# Editing a minibinder against a bacterial RNA-binding protein

The target was an RNA-binding protein from the Terrabacteria group, or possibly one domain of it.

Target sequence: MIKLEIDTPYITLQQALKLSGIIGSGGSAKAILQQNLVLVNDIPEQRRGRKLIPGDQVIVFDETLLIEKSNHEH

Starting binder sequence: PPLTEEEIELRRELRRAIIRMFRKLFRKLGIDSREIIRELRSLDDDDMVRRAIEVYDRYKGRFAAVDRQLAIPLQLTLNAFRNVLNQ

Modelled complex:
Amino acid sequence: MIKLEIDTPYITLQQALKLSGIIGSGGSAKAILQQNLVLVNDIPEQRRGRKLIPGDQVIVFDETLLIEKSNHEH
Amino acid sequence: PPLTEEEIELRRELRRAIIRMFRKLFRKLGIDSREIIRELRSLDDDDMVRRAIEVYDRYKGRFAAVDRQLAIPLQLTLNAFRNVLNQ
Repeated sequence: MIKLEIDTPYITLQQALKLSGIIGSGGSAKAILQQNLVLVNDIPEQRRGRKLIPGDQVIVFDETLLIEKSNHEH
Repeated sequence: PPLTEEEIELRRELRRAIIRMFRKLFRKLGIDSREIIRELRSLDDDDMVRRAIEVYDRYKGRFAAVDRQLAIPLQLTLNAFRNVLNQ
């Protein structure tokens, strides 16, 4: 399980996949998403711009991403 | 037409994921997978996916028994790779 801490209201699915290192920076997110290999909260998601908020879970291949709120004070 | 950079990267990511999932499943079975993995890495995409499906079919009952939550994604990824190559 990979935990992604965000200090914004959301990040996109494409950003999460790149930050976690599951896909390279080479822009294959659209292609992998089109194959229905990515689940957001247990539902296949094809939109690379899908907004993810704290508490959302992404499953792809053998990896699970959990989106968490950064506990940095602002 | 030549492959786009996106298509090349997708194929590489699918190969890496397939190999990683095979290694995990064979490890859970207590089977040494080094020769199988070396073979898969040496093959071009068409031969790799064909061979990988043969290996998966040989072990699929044992894979499902040891880790169904990994065996299913491996099968889905093999099917996706085959579909991408047939386009």

All structures and effects described here were computed by a prediction model rather than measured, and real binding may differ.

## Step 1: Arg20 to Asp

The binder's Arg20, in helix 1, lay against the target's Asp62 and formed a salt bridge with it. When it was changed to Asp, predicted binding was weaker. The variant could not be placed reliably on the target, so its contacts were unknown. The edit probably turned an attraction between opposite charges into a repulsion between carboxylates. The starting design remained the incumbent, the best design so far.

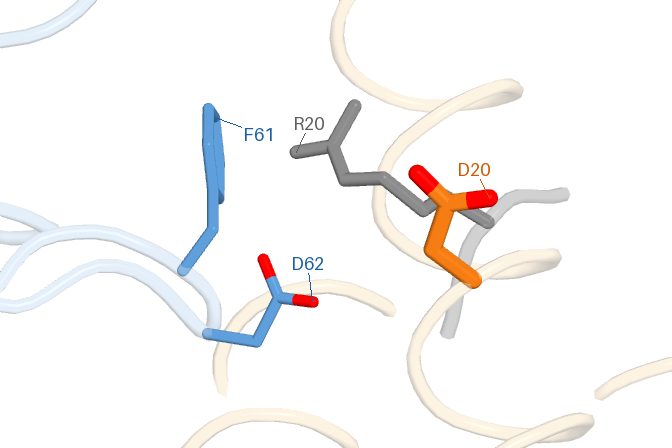
Arg20 to Asp, with the old side chain in gray, the new one in orange and the target's Phe61 and Asp62 in blue. Here and below, any dashes link polar atoms that lie close in one sampled model; the text goes by what most predictions agree on, which may be fewer bonds.

## Step 2: Glu13 to Ala

Glu13, in the binder's helix 1, touched target Ile23 and hydrogen-bonded to the backbone of target Gly24. Trimming it to Ala was predicted to be neutral, and the edit was not kept. Ala13 only grazed the target's Ile22 and Phe61. The glutamate may have contributed little overall, its hydrogen bond merely repaying the cost of drawing a charged group out of water.

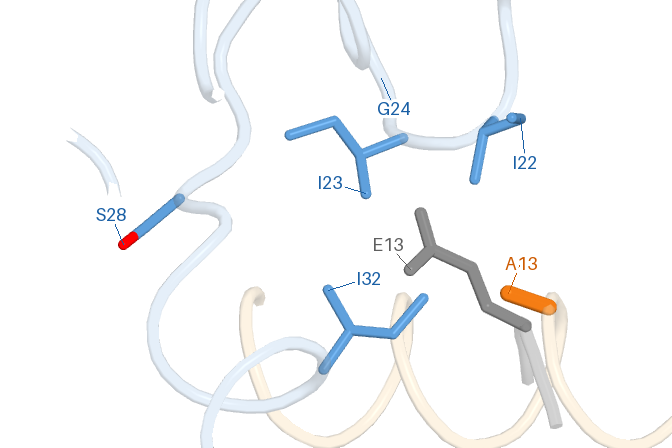
Glu13 to Ala, with target residues Ile22, Ile23, Gly24, Ser28 and Ile32.

## Step 3: Leu14 to Gly

This step replaced the binder's Leu14, which rested on target Phe61 from helix 1, with Gly. The predicted effect was negative, so Leu stayed.

Gly14 hardly reached Phe61, and the binder shifted. Its Pro73 and Leu76 met target Ile59 and Leu39, respectively, while its Glu13 lost the hydrogen bond to Gly24 and its Arg20 no longer packed against Asp62. Glycine likely removed hydrophobic cover from the aromatic ring and may also have loosened the helix.

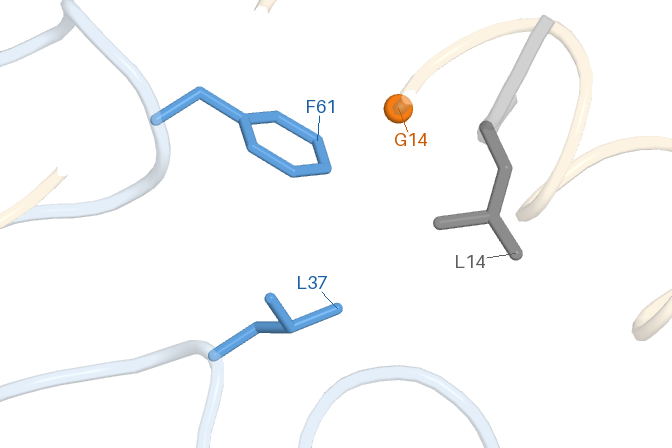
Leu14 to Gly, beside the target's Leu37 and Phe61.

## Step 4: Glu9 to Ser

The binder's Glu9, in helix 1, made only glancing contact with target Gly24. With Ser in its place, predicted binding was about the same, and the incumbent stood. Ser9 brushed target Gly27 just as lightly, suggesting that neither side chain mattered much in this version of the interface.

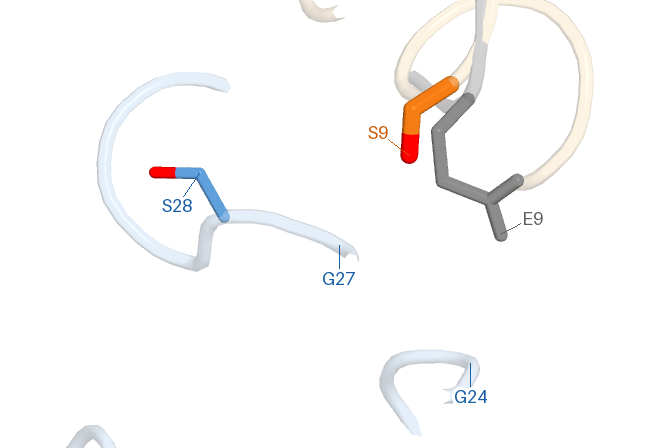
Glu9 to Ser, near target Gly24, Gly27 and Ser28.

## Step 5: Leu10 to Val

Leu10, on the binder's helix 1, sat against Ala31 and Ile32 in a target helix. Shortening it to Val made predicted binding stronger, and the variant became the incumbent.

Val10 settled against target Ser28 and Ala31. Elsewhere, binder Glu6 came to rest on target Gly27, and binder Asn83 gained a hydrogen bond to target Gln35. The smaller side chain, still hydrophobic, may have let the binder seat itself better along the target helix.

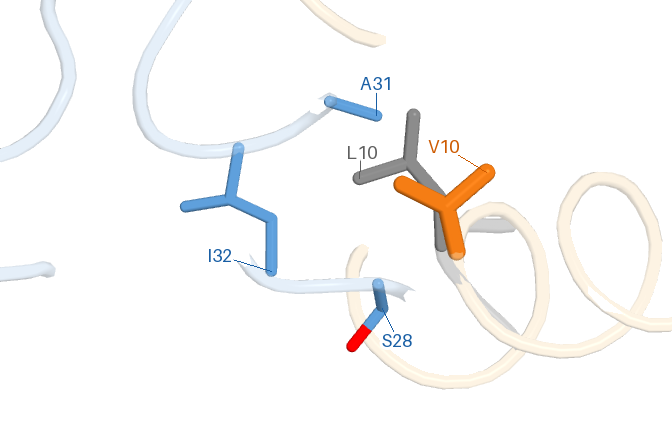
Leu10 to Val, with the target's Ser28, Ala31 and Ile32.

## Step 6: Ala80 to Ser

In the binder's helix 4, Ala80 nestled against target Gln35 and Leu37. The edit to Ser was predicted to be strongly deleterious and was dropped.

Ser80 still touched Gln35 but lost Leu37. The hydrogen bond from binder Asn83 disappeared, as did the contacts of binder Glu6 with Gly27 and Val10 with Ser28. New contacts from binder Glu9 to target Gly27 and binder Leu14 to target Ile32 did not compensate. A hydroxyl probably fitted poorly beside the nonpolar Leu37, disturbing the wider interface.

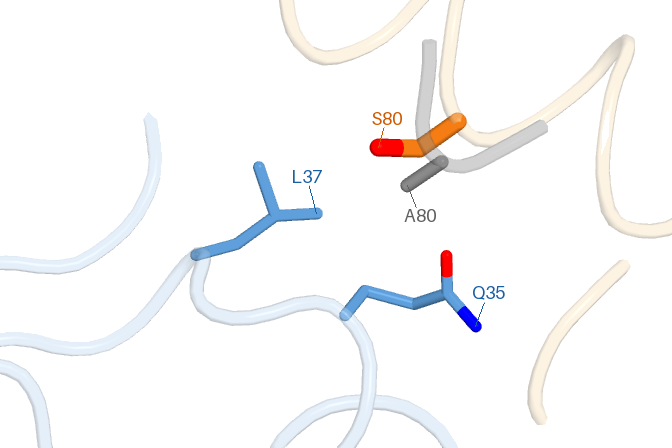
Ala80 to Ser, next to target Gln35 and Leu37.

## Step 7: Glu6 to Tyr

Glu6, early in the binder's helix 1, leaned on target Gly27. Exchanging it for Tyr had a negative predicted effect, and Glu was retained. Tyr6 lay against the same glycine, so the contacts did not explain the result. A bulky ring may simply have suited this spot less well than a smaller polar group.

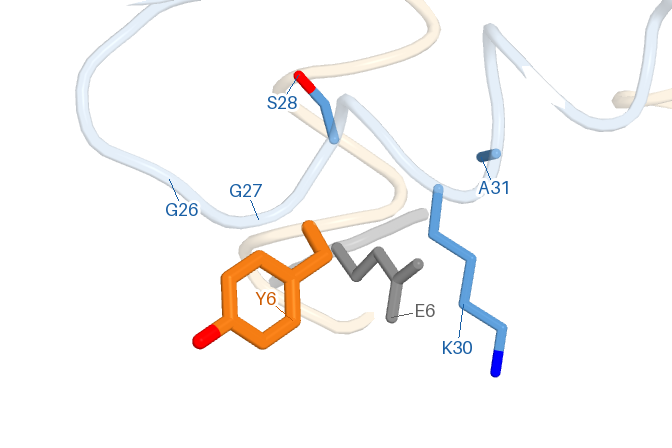
Glu6 to Tyr, with target Gly26, Gly27, Ser28, Lys30 and Ala31.

## Step 8: Met21 to Gln

From helix 1, the binder's Met21 pressed against target Phe61 and Asp62. Predicted binding was much weaker with Gln there, and the incumbent was unchanged. Gln21 reached the same residues, but binder Leu70 lost touch with Asp62. Glutamine is close to methionine in length, so the likely problem was polarity: an amide is a poor substitute for a greasy thioether beside a phenyl ring.

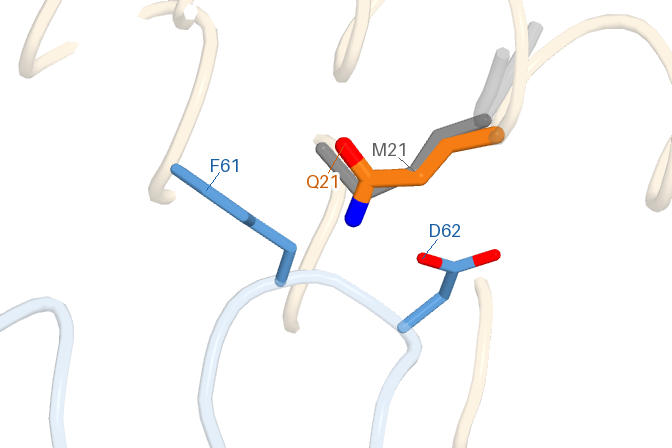
Met21 to Gln, beside the target's Phe61 and Asp62.

## Step 9: Met21 to Trp

The same binder methionine, still lying on target Phe61 and Asp62, was next changed to Trp. The predicted effect was strongly negative, and Met21 stayed. No dependable arrangement of the complex emerged, leaving no contacts to inspect. The rigid indole was plausibly too large. Taken with the Gln result, this suggested a site that needed both nonpolar character and a slim, flexible shape.

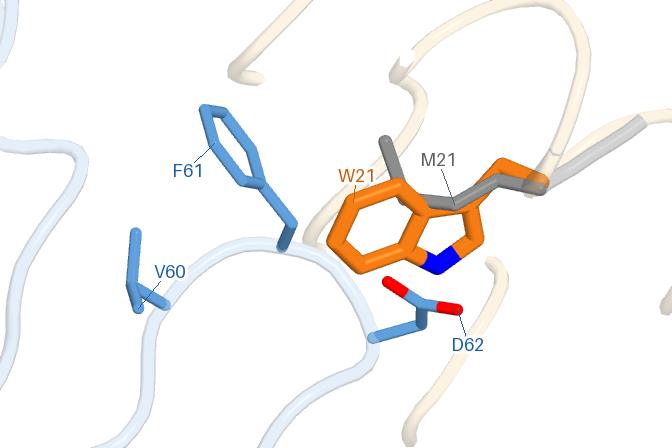
Met21 to Trp, with the variant overlaid on the incumbent's pose near target Val60, Phe61 and Asp62.

## Step 10: Pro73 to Arg

Pro73, in the binder's helix 4, contacted target Phe61 in the incumbent. Replacing it with Arg was predicted to be beneficial, and the edit was carried forward alongside Val10.

Arg73 lay against Ile59 in a target strand and hydrogen-bonded to the backbone of Phe61. Its longer reach may have helped, as may the removal of proline, which lacks the backbone NH used in helical hydrogen bonds. This step alone could not separate those possibilities.

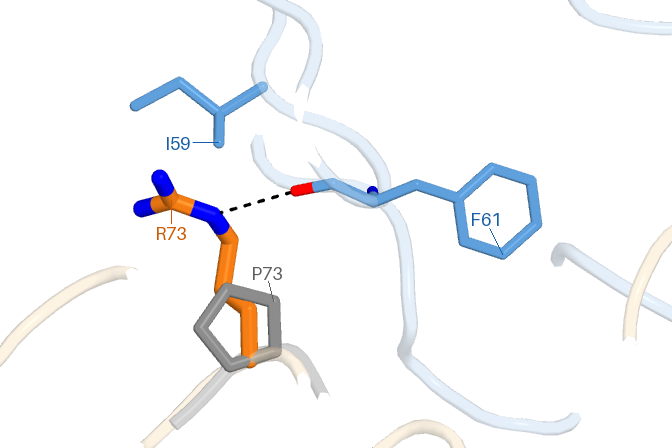
Pro73 to Arg, with target residues Ile59 and Phe61.

## Step 11: Gln69 to Gly

The binder's Gln69, also in helix 4, had no lasting contact with the target. Changing it to Gly left predicted binding essentially unchanged, and the edit was not adopted. Gly69 likewise made no consistent contact, which probably explained why losing the side chain mattered so little.

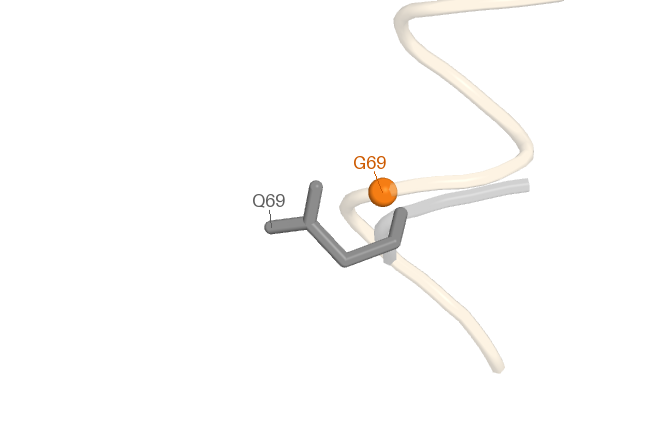
Gln69 to Gly, with no target residue near enough to be drawn.

## Step 12: Glu13 to Ile

By now Glu13, in the binder's helix 1, touched target Ile23 and Ile32 and hydrogen-bonded to target Ser28 and the Gly24 backbone. Substituting Ile had a positive predicted effect, giving an incumbent with Val10, Ile13 and Arg73.

Ile13 fitted against target Ile23 and Phe61. Binder Glu9 now lay on Gly24 and took over hydrogen bonding to Ser28, while binder Leu14 reached Ile32. Since Ala had earlier removed the charge to no benefit, the gain probably came from filling a hydrophobic site, with a neighbor serving the nearby polar groups.

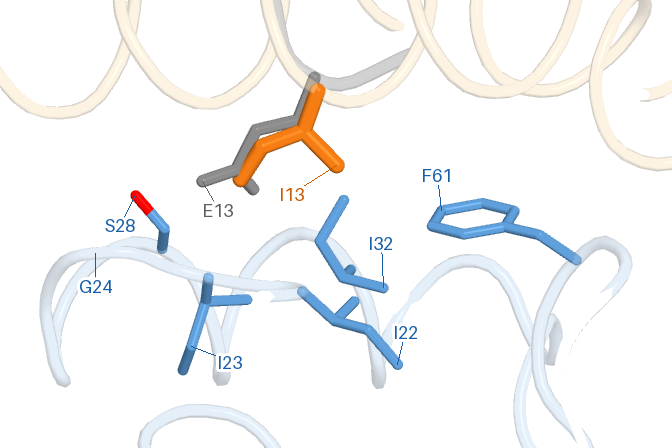
Glu13 to Ile, among target Ile22, Ile23, Gly24, Ser28, Ile32 and Phe61.

## Step 13: Ile13 to Lys

The binder's new Ile13, in contact with target Ile23 and Phe61, was changed to Lys. Predicted binding became far weaker, so Ile was kept.

Lys13 instead touched target Ile22 and hydrogen-bonded to the backbone of target Gly21. Binder Glu6 left Gly27, and binder Glu9 lost both its packing against Gly24 and its hydrogen bond to the target's Ser25 backbone. The charged amine apparently favored a polar partner outside the hydrophobic site, unsettling the neighboring contacts.

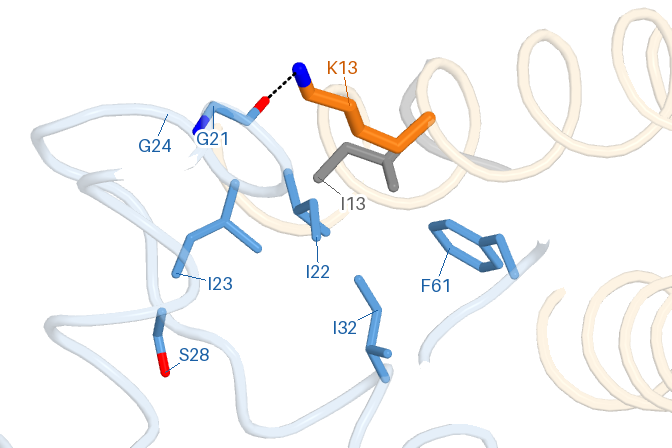
Ile13 to Lys, with target residues including Gly21, Ile22, Ile23 and Phe61.

## Step 14: Glu6 to Gln

Binder Glu6, resting on target Gly27 from helix 1, was swapped for its uncharged counterpart, Gln. The edit was predicted to be neutral and was set aside. Gln6 kept the Gly27 contact, implying that a negative charge was not needed here.

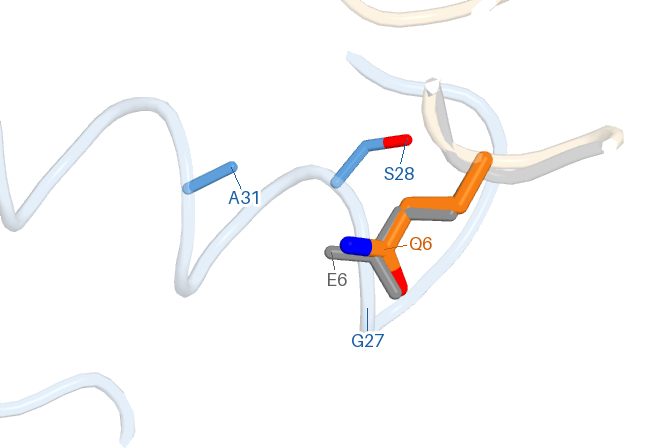
Glu6 to Gln, near the target's Gly27, Ser28 and Ala31.

## Step 15: Glu6 to Asp

This step shortened the same binder glutamate, beside target Gly27, to Asp. There was no appreciable predicted effect, and Glu6 remained. Asp6 held on to Gly27 and added a hydrogen bond to target Ser25, while binder Glu9 lost its bond to the Ser25 backbone. The gain and loss may have canceled out.

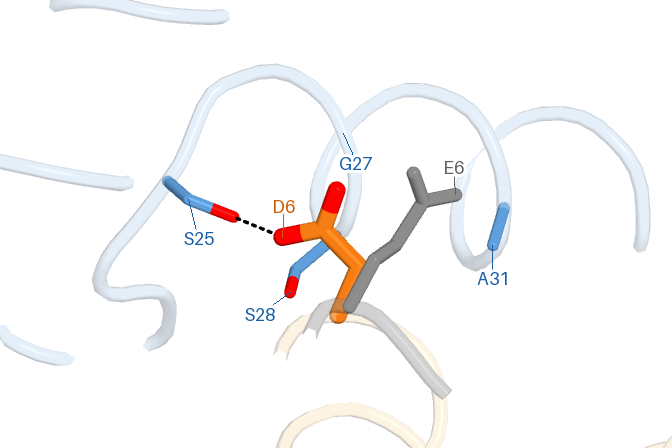
Glu6 to Asp, with target Ser25, Gly27, Ser28 and Ala31.

## Step 16: Arg73 to Met

Arg73, in the binder's helix 4, touched target Ile59 and hydrogen-bonded to the target's Phe61 backbone. Met in its place gave similar predicted binding, so the incumbent kept Arg.

Met73 lay against target Leu37 and Phe61. Binder Arg20 gained a salt bridge with target Glu63, while binder Met21 lost contact with Asp62. The hydrogen bond from Arg73 thus seemed replaceable, perhaps by hydrophobic contact from another long side chain.

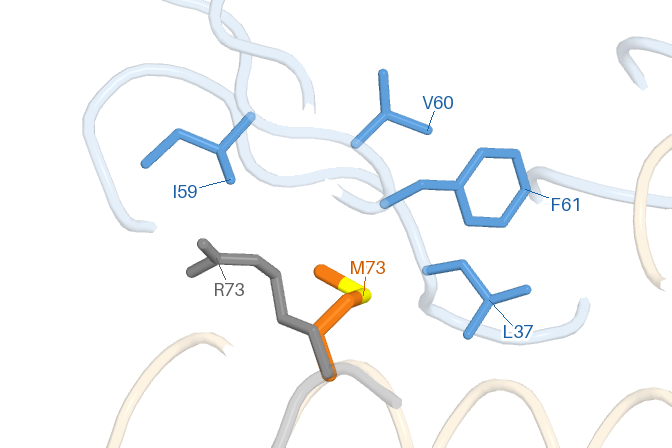
Arg73 to Met, beside target Leu37, Ile59, Val60 and Phe61.

## Step 17: Leu14 to Trp

The binder's Leu14, in helix 1, now contacted both Ile32 and Phe61 of the target. Enlarging it to Trp was predicted to be deleterious, and the edit was discarded.

Trp14 spread across target Ala31, Ile32, Gln35 and Phe61. Binder Ile13 and Val84 reached Ile32 and Gln35, respectively, and binder Arg20 formed a salt bridge with target Glu63. However, the binder's Glu9, Leu70 and Arg73 lost their respective packing against Ser28, Asp62 and Ile59. The large ring probably won its local contacts at the expense of the overall fit.

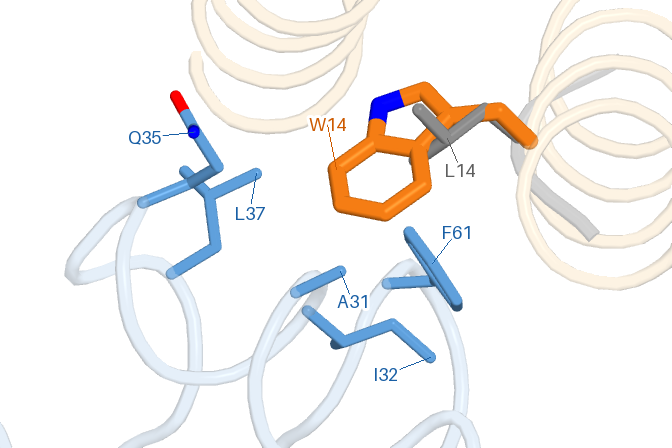
Leu14 to Trp, with the target's Ala31, Ile32, Gln35, Leu37 and Phe61.

## Step 18: Arg73 to Lys

Binder Arg73, lying on target Ile59 and bonded to the backbone of target Phe61, was changed to Lys. Predicted binding was weaker, and Arg stayed. Lys73 only skimmed Ile59 and Phe61. Positive charge alone appeared insufficient, as did the mere absence of proline: lysine reproduced neither arginine's contacts nor methionine's nonpolar packing.

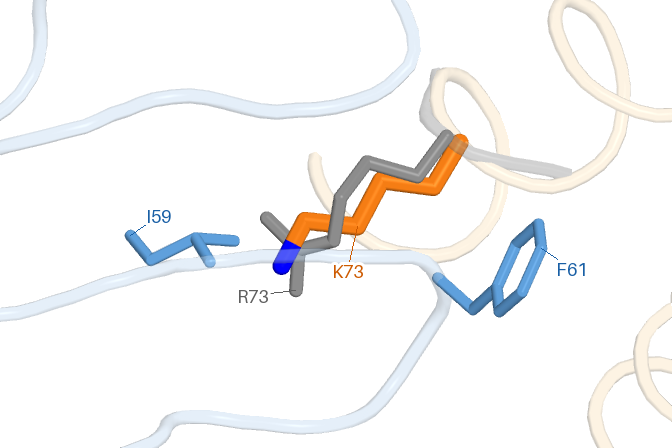
Arg73 to Lys, next to target Ile59 and Phe61.

## The final design

The best design overall carried Leu10 to Val, Glu13 to Ile and Pro73 to Arg. Its predicted binding was much stronger than that of the starting design, and its interface was modeled with confidence.

Final binder sequence: PPLTEEEIEVRRILRRAIIRMFRKLFRKLGIDSREIIRELRSLDDDDMVRRAIEVYDRYKGRFAAVDRQLAIRLQLTLNAFRNVLNQ

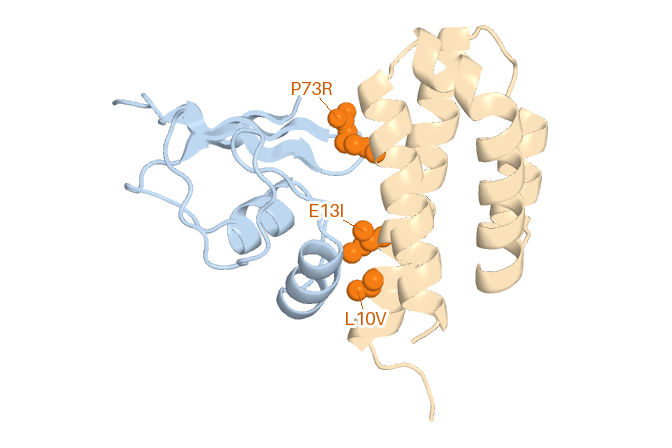
The final complex, with the target in pale blue, the binder in pale orange and the side chains that differ from the start as orange spheres.

## What this target wanted from a binder

The predictions favored a closely fitted hydrophobic core around the target's Phe61, formed by binder Ile13, Leu14, Ala17, Met21 and Thr77 and extending to target Ile23 and Ile32. Medium-sized nonpolar side chains did best at binder positions 13, 14 and 21, while 17 and 77 were not varied. Against the target helix, compact nonpolar residues were preferred: Val at binder position 10 and Ala at 80.

Polar contacts bordered this core. Binder Arg20 and Lys24 paired with target Asp62, binder Glu9 hydrogen-bonded to target Gly24, Ser25 and Ser28, and binder Asn83 bonded to target Gln35. Binder position 73 favored a long side chain that lay firmly on the target, either Arg or Met. Position 6 accepted Glu, Gln or Asp, and position 69 tolerated losing its side chain.

The predictions argued against an acid at binder position 20, Lys at 13 or 73, Gln at 21, Ser at 80, Gly at 14, and large aromatic rings at 6, 14 or 21. Throughout, they favored matching a side chain's size and polarity to its site over simply adding contacts.